# Swapping side chains on a nanobody against HupF

The target is the hydrogenase assembly protein HupF, from Actinomycetes.

Target sequence: MCLGIPARVVDVGMPPLVPGQVDVAGQVRSINLGYLPEAEVGDWVLIQNGFAVHLITADEARETLEAIEDHQLFDVTVLPGSPRQAAQES

Starting nanobody, numbered sequentially along the chain: QVQLQESGGGLVQAGGSLRLSCTASGRTFSYYGLGWFRQAPGKEREFVATVRWATGSTDYADSVKGRFTISRDNAKNTVYLQMNSLKPEDTAVYYCAAEDAFGPPGRKIYAYWGQGTQVTVSS

Predicted starting complex, target first:
């Protein structure tokens, strides 16, 4: 099962030409919203392979983020677009 | 849940500066932004400043614009309030607050609060 990452829409952009912006655990990412034309600022979406694939509810987003953290699947604070791990370590 | 711890309050002369800190711990994805409110004796709690965690977007009450600056340090889960040109009317208990990440769109709900830190500005 592919694990999706919940994110909140910050800017819908002008898909498909201008990607949207989403908040992924405190970091802004460019994400194509062309498959979800009904998405609006403030909506929660599920991100897979660099695309927003589904709208989800806030409750689903919370539950998913809790599950990711509780099962130590990955650190949501350093999720996609945070490649600085090696540069920050001493 | 999110726990918030303020620090940096104290006594300062009018025209002086003070920096407040607020460190968040717990489920950090549970807050969408961090901000500051204040309450003077006998008055309602009022908004001071907020920063959106992901975008860095800030908002300020009119009474503090140009004097106060809110910022965050992502690596430390900490927000700062730099208070310059302090006036006696800035005297209050300053509370750190965190906006619920899972609240309704277009509505800011501050679900998590610190215990407050006293700021006193003498003339």

All structures and binding effects here are model predictions, so experiments might show something different.

## Step 1: T28Y

Does T28Y, in the binder's CDR1 loop, leave binding intact?

Result: Yes, predicted binding is essentially untouched. The threonine has no steady partner, whereas tyrosine hydrogen bonds to target E69 and rests against G81, S82 and P83. The pose shifts, and among other changes binder R52 gains a salt bridge to target D23 while binder R27 loses its bridge to target E69. Gains and losses seem to cancel, and T28 stays.

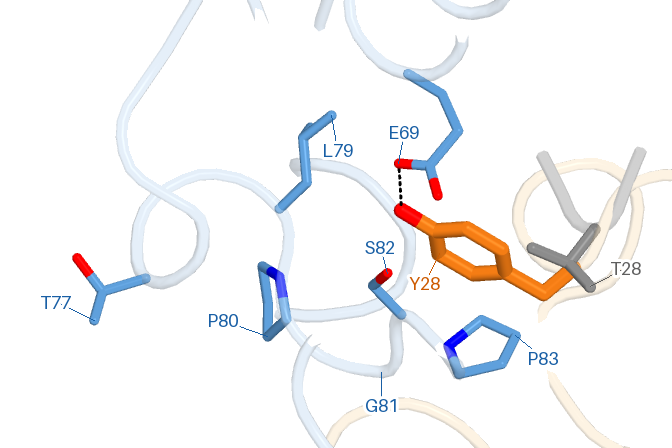
T28Y, with the old side chain in gray, the new one in orange, and target residues including E69, G81, S82 and P83 in blue. Each close-up shows one of several predicted models, with close polar atoms joined by dashes; the text goes by what most predictions agree on, which may be fewer bonds.

## Step 2: F29R

Does F29R, in CDR1, tend to improve or spoil binding?

Result: It tends to spoil it, in the prediction. Binder F29 lies against L65, E66 and E69 on a target helix, and with arginine the nanobody cannot be placed reliably. The nearby acids might seem to invite a positive charge, but the ring's cover over L65 probably matters more. F29 stays.

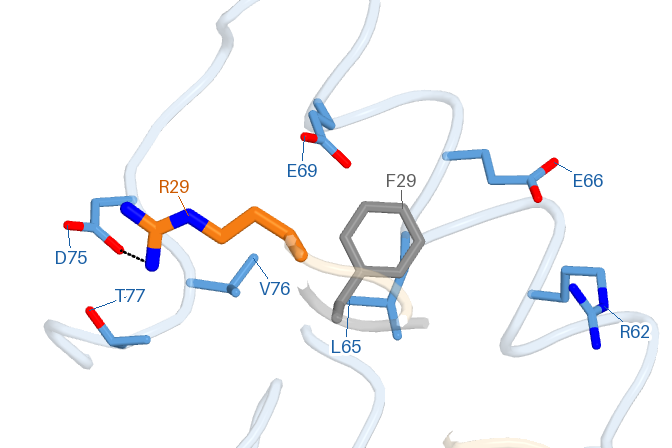
F29R, shown with target residues including R62, L65, E66 and E69.

## Step 3: A101D

True or false: A101D, in CDR3, strengthens binding.

Result: False; predicted binding gets weaker. Binder A101 hydrogen bonds to target R8 through its backbone, so that link needs no charged side chain. Aspartate gives no trustworthy pose to inspect, though the result suggests an acid is unwelcome here despite the nearby arginine. The alanine remains.

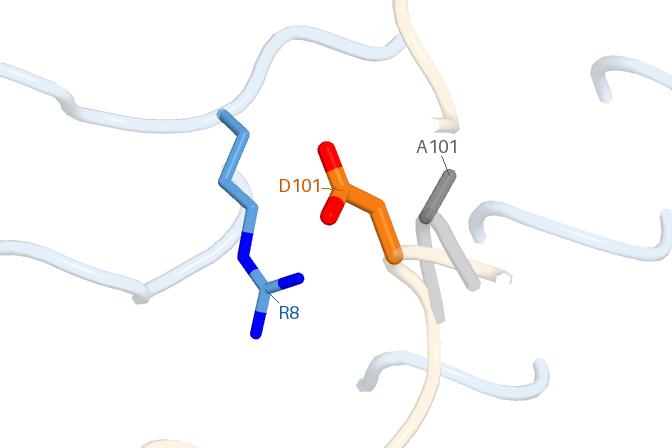
A101D beside target R8.

## Step 4: A101W

Does A101W leave binding intact?

Result: Yes, modelled binding is about the same. Tryptophan keeps the backbone bond to target R8 and adds packing against D23, A25, W44 and L65. However, the pose moves, separating binder Y32 from target R8 and binder F102 from target A58. There appears to be room for bulk but no net reward for it, so the swap is set aside.

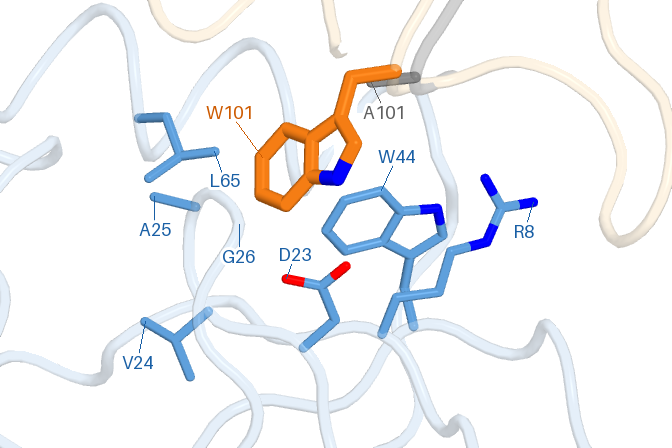
A101W among target residues including R8, D23, A25, W44 and L65.

## Step 5: R27I

Would you expect R27I, in CDR1, to improve or spoil binding?

Result: It is predicted to spoil it. Binder R27 leans on target E66 and forms salt bridges with E69 and D70, an acidic stretch of the helix. With isoleucine, no convincing pose emerges. A short, uncharged side chain cannot make those bridges, which is the likely cost. R27 is kept.

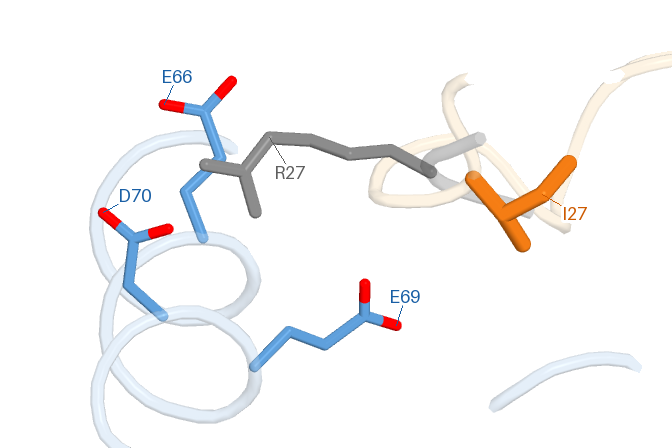
R27I with target E66, E69 and D70.

## Step 6: W53T

True or false: W53T, in CDR2, strengthens binding.

Result: True, predicted binding improves. Tryptophan and threonine both only graze target G26, so the contacts do not explain the gain. Perhaps the loop sits more comfortably without a large ring that does little at the interface. W53T is carried forward into the best design so far.

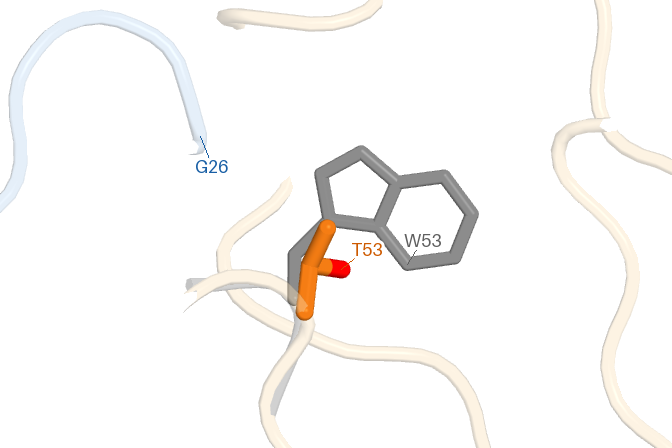
W53T near target G26.

## Step 7: Y32K

Does Y32K, in CDR1, leave binding intact?

Result: Yes, computed binding hardly changes. In the best design so far, binder Y32 rests against target R8 and D23. Lysine gives up that packing and puts a positive charge near R8. Since neither change shows up as a net penalty, the ring may be contributing little. The swap is not adopted.

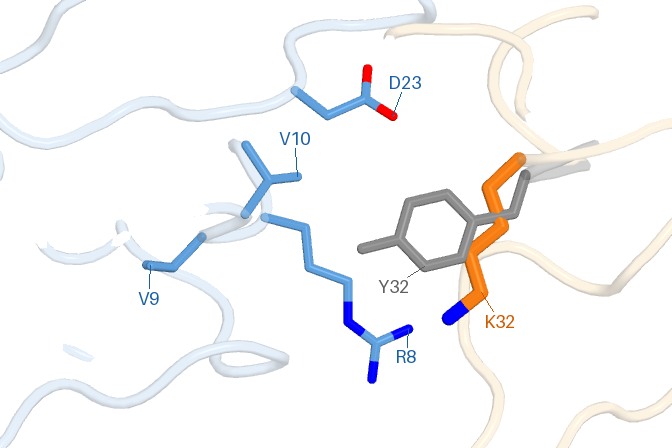
Y32K with target R8, V9, V10 and D23.

## Step 8: P105G

Is P105G, in CDR3, more likely to improve or spoil binding?

Result: It tends to spoil predicted binding. Binder P105 sits against target G42, while glycine makes no lasting contact. The backbone hydrogen bond from binder G103 to target R8 also disappears. Removing the side chain plausibly both costs packing and loosens the loop, so glycine is dropped.

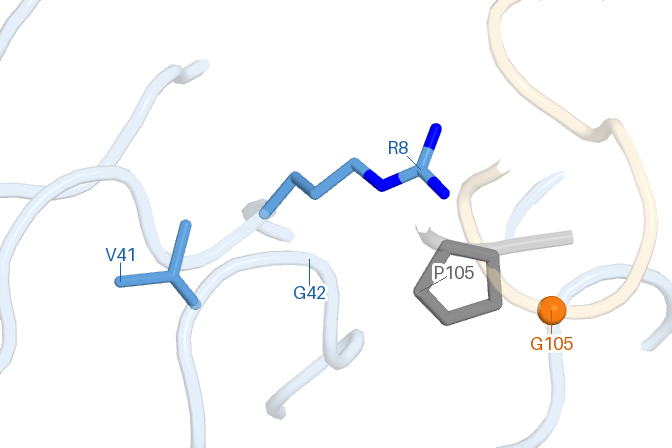
P105G with target R8, V41 and G42.

## Step 9: P104I

True or false: P104I, in CDR3, strengthens binding.

Result: False; binding weakens in the model. Proline and isoleucine each just brush target R8, although binder Y32 loses its packing on that arginine after the swap. Proline restricts the backbone, so its value here may lie in shaping the loop. P104 stays.

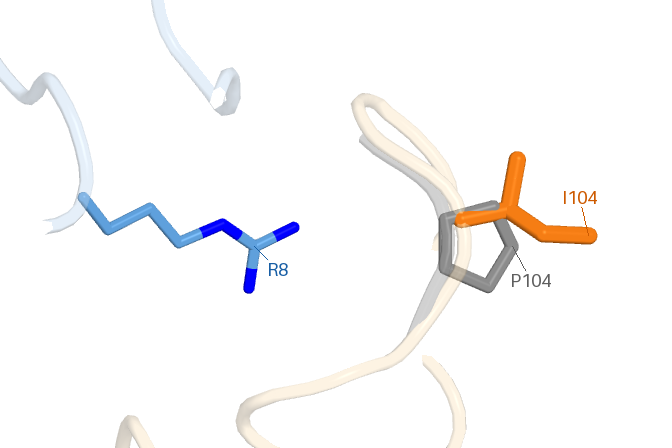
P104I beside target R8.

## Step 10: F102Y

Does F102Y, in CDR3, leave binding intact?

Result: No, it impairs predicted binding. Binder F102 nestles between target W44, on a strand, and A61, R62 and L65, on the helix. Tyrosine adds only a hydroxyl, yet the complex no longer settles into a dependable pose. This largely nonpolar site probably lacks the room or the hydrogen bond partner that a hydroxyl needs. F102 is retained.

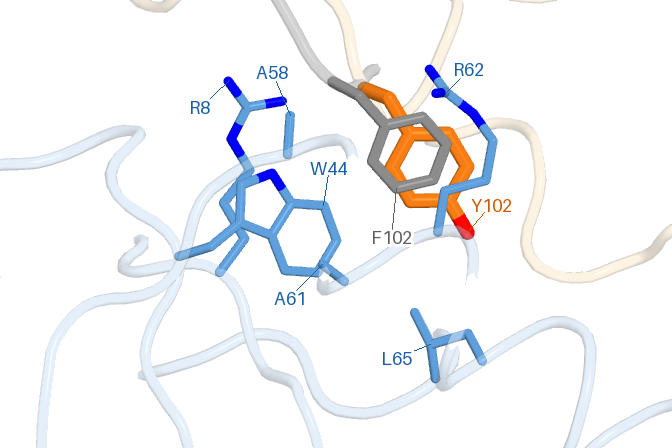
F102Y among target residues including W44, A61, R62 and L65.

## Step 11: P105K

Does P105K tend to improve or spoil binding?

Result: It tends to improve it, according to the model. Where proline touches only target G42, lysine lies along V41 and G42 and forms salt bridges with E40 and D43. Its long chain seems to preserve the packing while delivering a positive charge to two acids that proline cannot engage. P105K joins W53T in the best design so far.

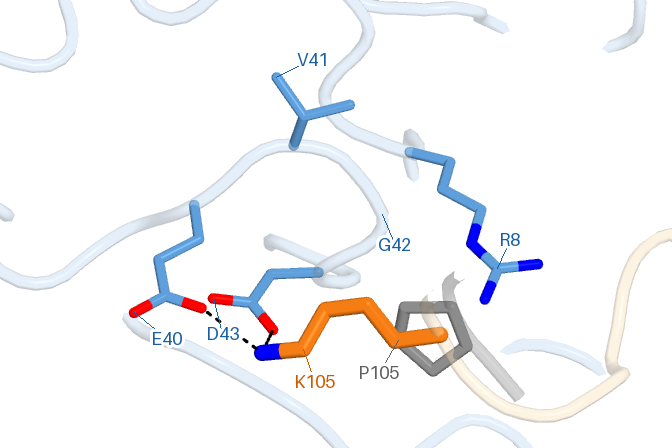
P105K with target R8, E40, V41, G42 and D43.

## Step 12: T53N

True or false: T53N strengthens binding.

Result: False; predicted binding gets much weaker. Threonine scarcely meets target G26, whereas asparagine hydrogen bonds to D23. The pose shifts and CDR1 rearranges on the helix: binder R27 moves a salt bridge from target E69 to E66, binder T28 picks up target L65, and binder F29 loses target L65 and E66. The new bond may come at the price of a better fit elsewhere. T53 stays.

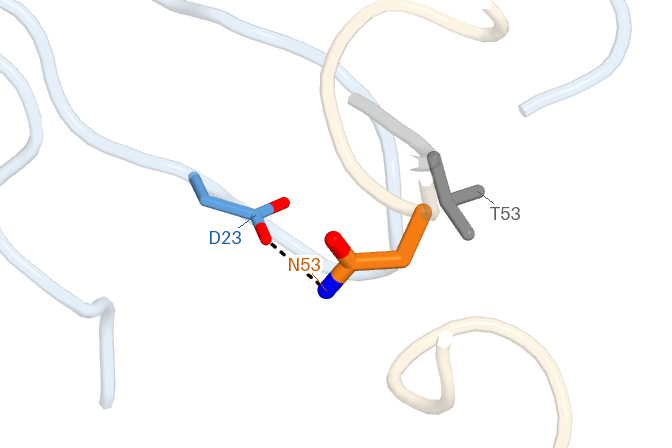
T53N beside target D23.

## Step 13: F102M

Does F102M leave binding intact?

Result: No, it severely impairs modelled binding. Methionine still reaches target W44, A61 and R62 but misses L65, and binder A54 loses touch with target D23. Taken with the tyrosine result, this suggests the site wants both the broad, flat shape of phenylalanine and its wholly nonpolar edge. The swap is discarded.

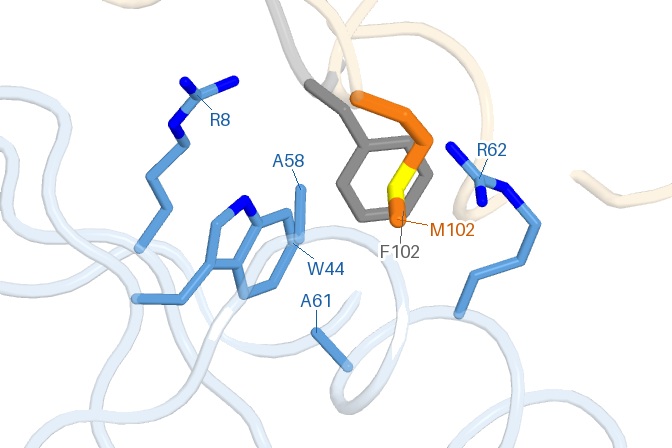
F102M, with the old binder laid onto the new pose, among target R8, W44, A58, A61 and R62.

## Step 14: Y32N

Would you expect Y32N to improve or spoil binding?

Result: It is predicted to improve it. Tyrosine presses against target R8 and D23, while asparagine only skims D23, so no new contact accounts for the gain. One reading, which also fits the lysine result, is that the ring is dispensable and a small, neutral side chain sits more easily beside these opposite charges. Y32N is carried forward with W53T and P105K.

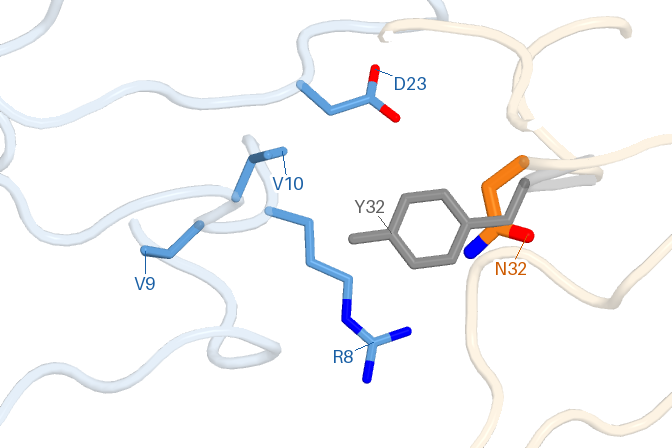
Y32N with target R8, V9, V10 and D23.

## Step 15: K105E

True or false: K105E strengthens binding.

Result: False; computed binding gets weaker. Glutamate still finds packing, against target V41 and G42, but the lysine's salt bridges to E40 and D43 are gone. This supports the idea that positive charge, more than length alone, is what makes lysine useful beside this acidic pair. Binder K105 stays.

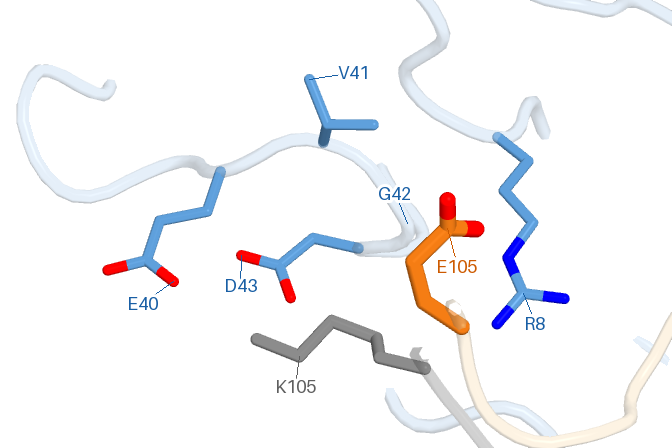
K105E with target R8, E40, V41, G42 and D43.

## Step 16: R27N

Does R27N leave binding intact?

Result: No, it is expected to impair binding. Asparagine makes only glancing contact with target E69, giving up the arginine's packing on E66 and its bridges to E69 and D70. A polar replacement has now fallen short as well as a nonpolar one, which points to a need for reach and positive charge. Binder R27 remains.

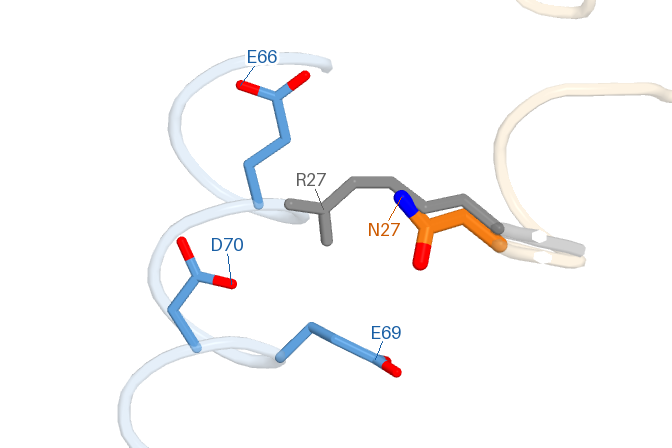
R27N with target E66, E69 and D70.

## Step 17: P104L

Is P104L more likely to improve or spoil binding?

Result: It tends to spoil it in the prediction. Like proline, leucine hardly touches target R8, and the contacts offer no explanation. The similar outcome with isoleucine hints that proline's hold on the backbone counts for more than extra hydrophobic surface. P104 is kept.

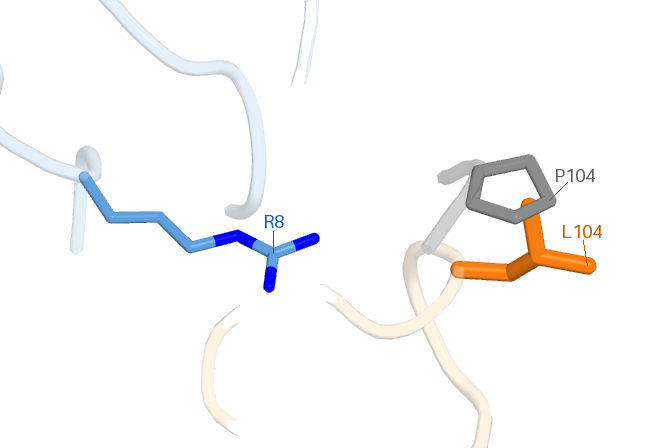
P104L beside target R8.

## Step 18: A101E

True or false: A101E strengthens binding.

Result: False; predicted binding gets far weaker. Glutamate retains the backbone bond to target R8 and adds contact with W44, but it brings a negative charge close to D23. Binder K105 also loses its packing against target D43. Because bulky tryptophan is tolerated here and both acids are not, charge repulsion is a likelier cause than size. A101 stays.

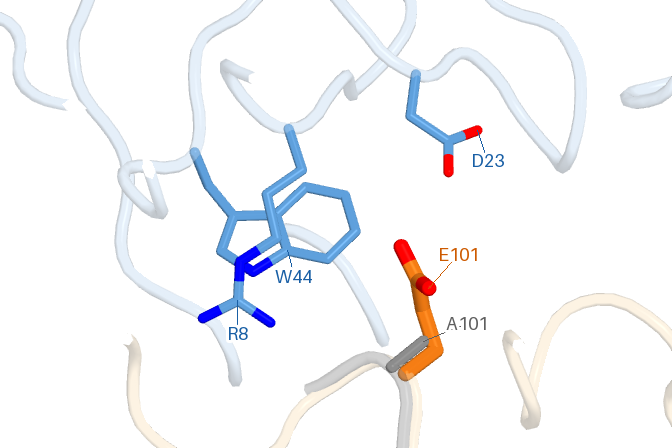
A101E with target R8, D23 and W44.

## The final design: Y32N + W53T + P105K

The best design overall carries Y32N + W53T + P105K. Its predicted binding is far better than that of the starting nanobody, although confidence in the modelled interface is only moderate.

Final sequence: QVQLQESGGGLVQAGGSLRLSCTASGRTFSYNGLGWFRQAPGKEREFVATVRTATGSTDYADSVKGRFTISRDNAKNTVYLQMNSLKPEDTAVYYCAAEDAFGPKGRKIYAYWGQGTQVTVSS

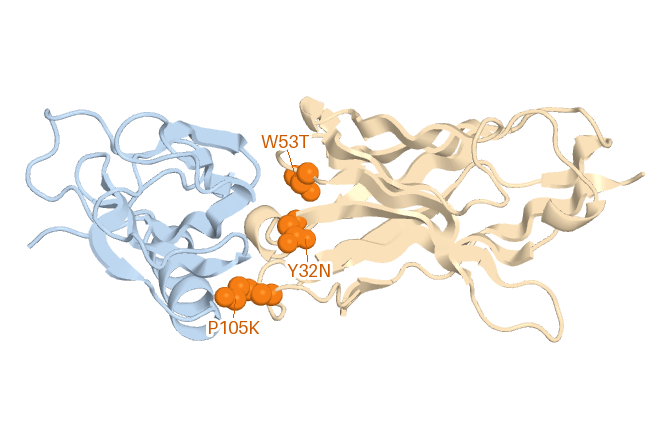
The whole final complex, with the target in pale blue, the binder in pale orange and the side chains that differ from the start as orange spheres.

## What HupF wants from a binder

The predictions favor two phenylalanines around target L65. Binder F29 lies along the helix, and binder F102 fits between that helix and target W44. Arginine is a poor substitute for the first, and even tyrosine or methionine is a poor substitute for the second.

They also favor a long, positive side chain at each of two acidic patches: binder R27 for target E69 and D70, and binder K105 for target E40 and D43. Target R8 is held by the backbone of binder A101 and G103, with proline preferred at binder position 104, possibly to keep the loop in shape. At binder positions 32 and 53, the predictions prefer asparagine and threonine respectively over the original aromatic rings, even though both make little contact.

The changes to avoid on the binder, by these predictions, are an acid at 101 or 105, glycine at 105, an uncharged residue at 27 and asparagine at 53. Judge any added contact by what happens to the rest of the interface, since a new hydrogen bond can arrive with a shifted pose that gives up as much as it gains, or more.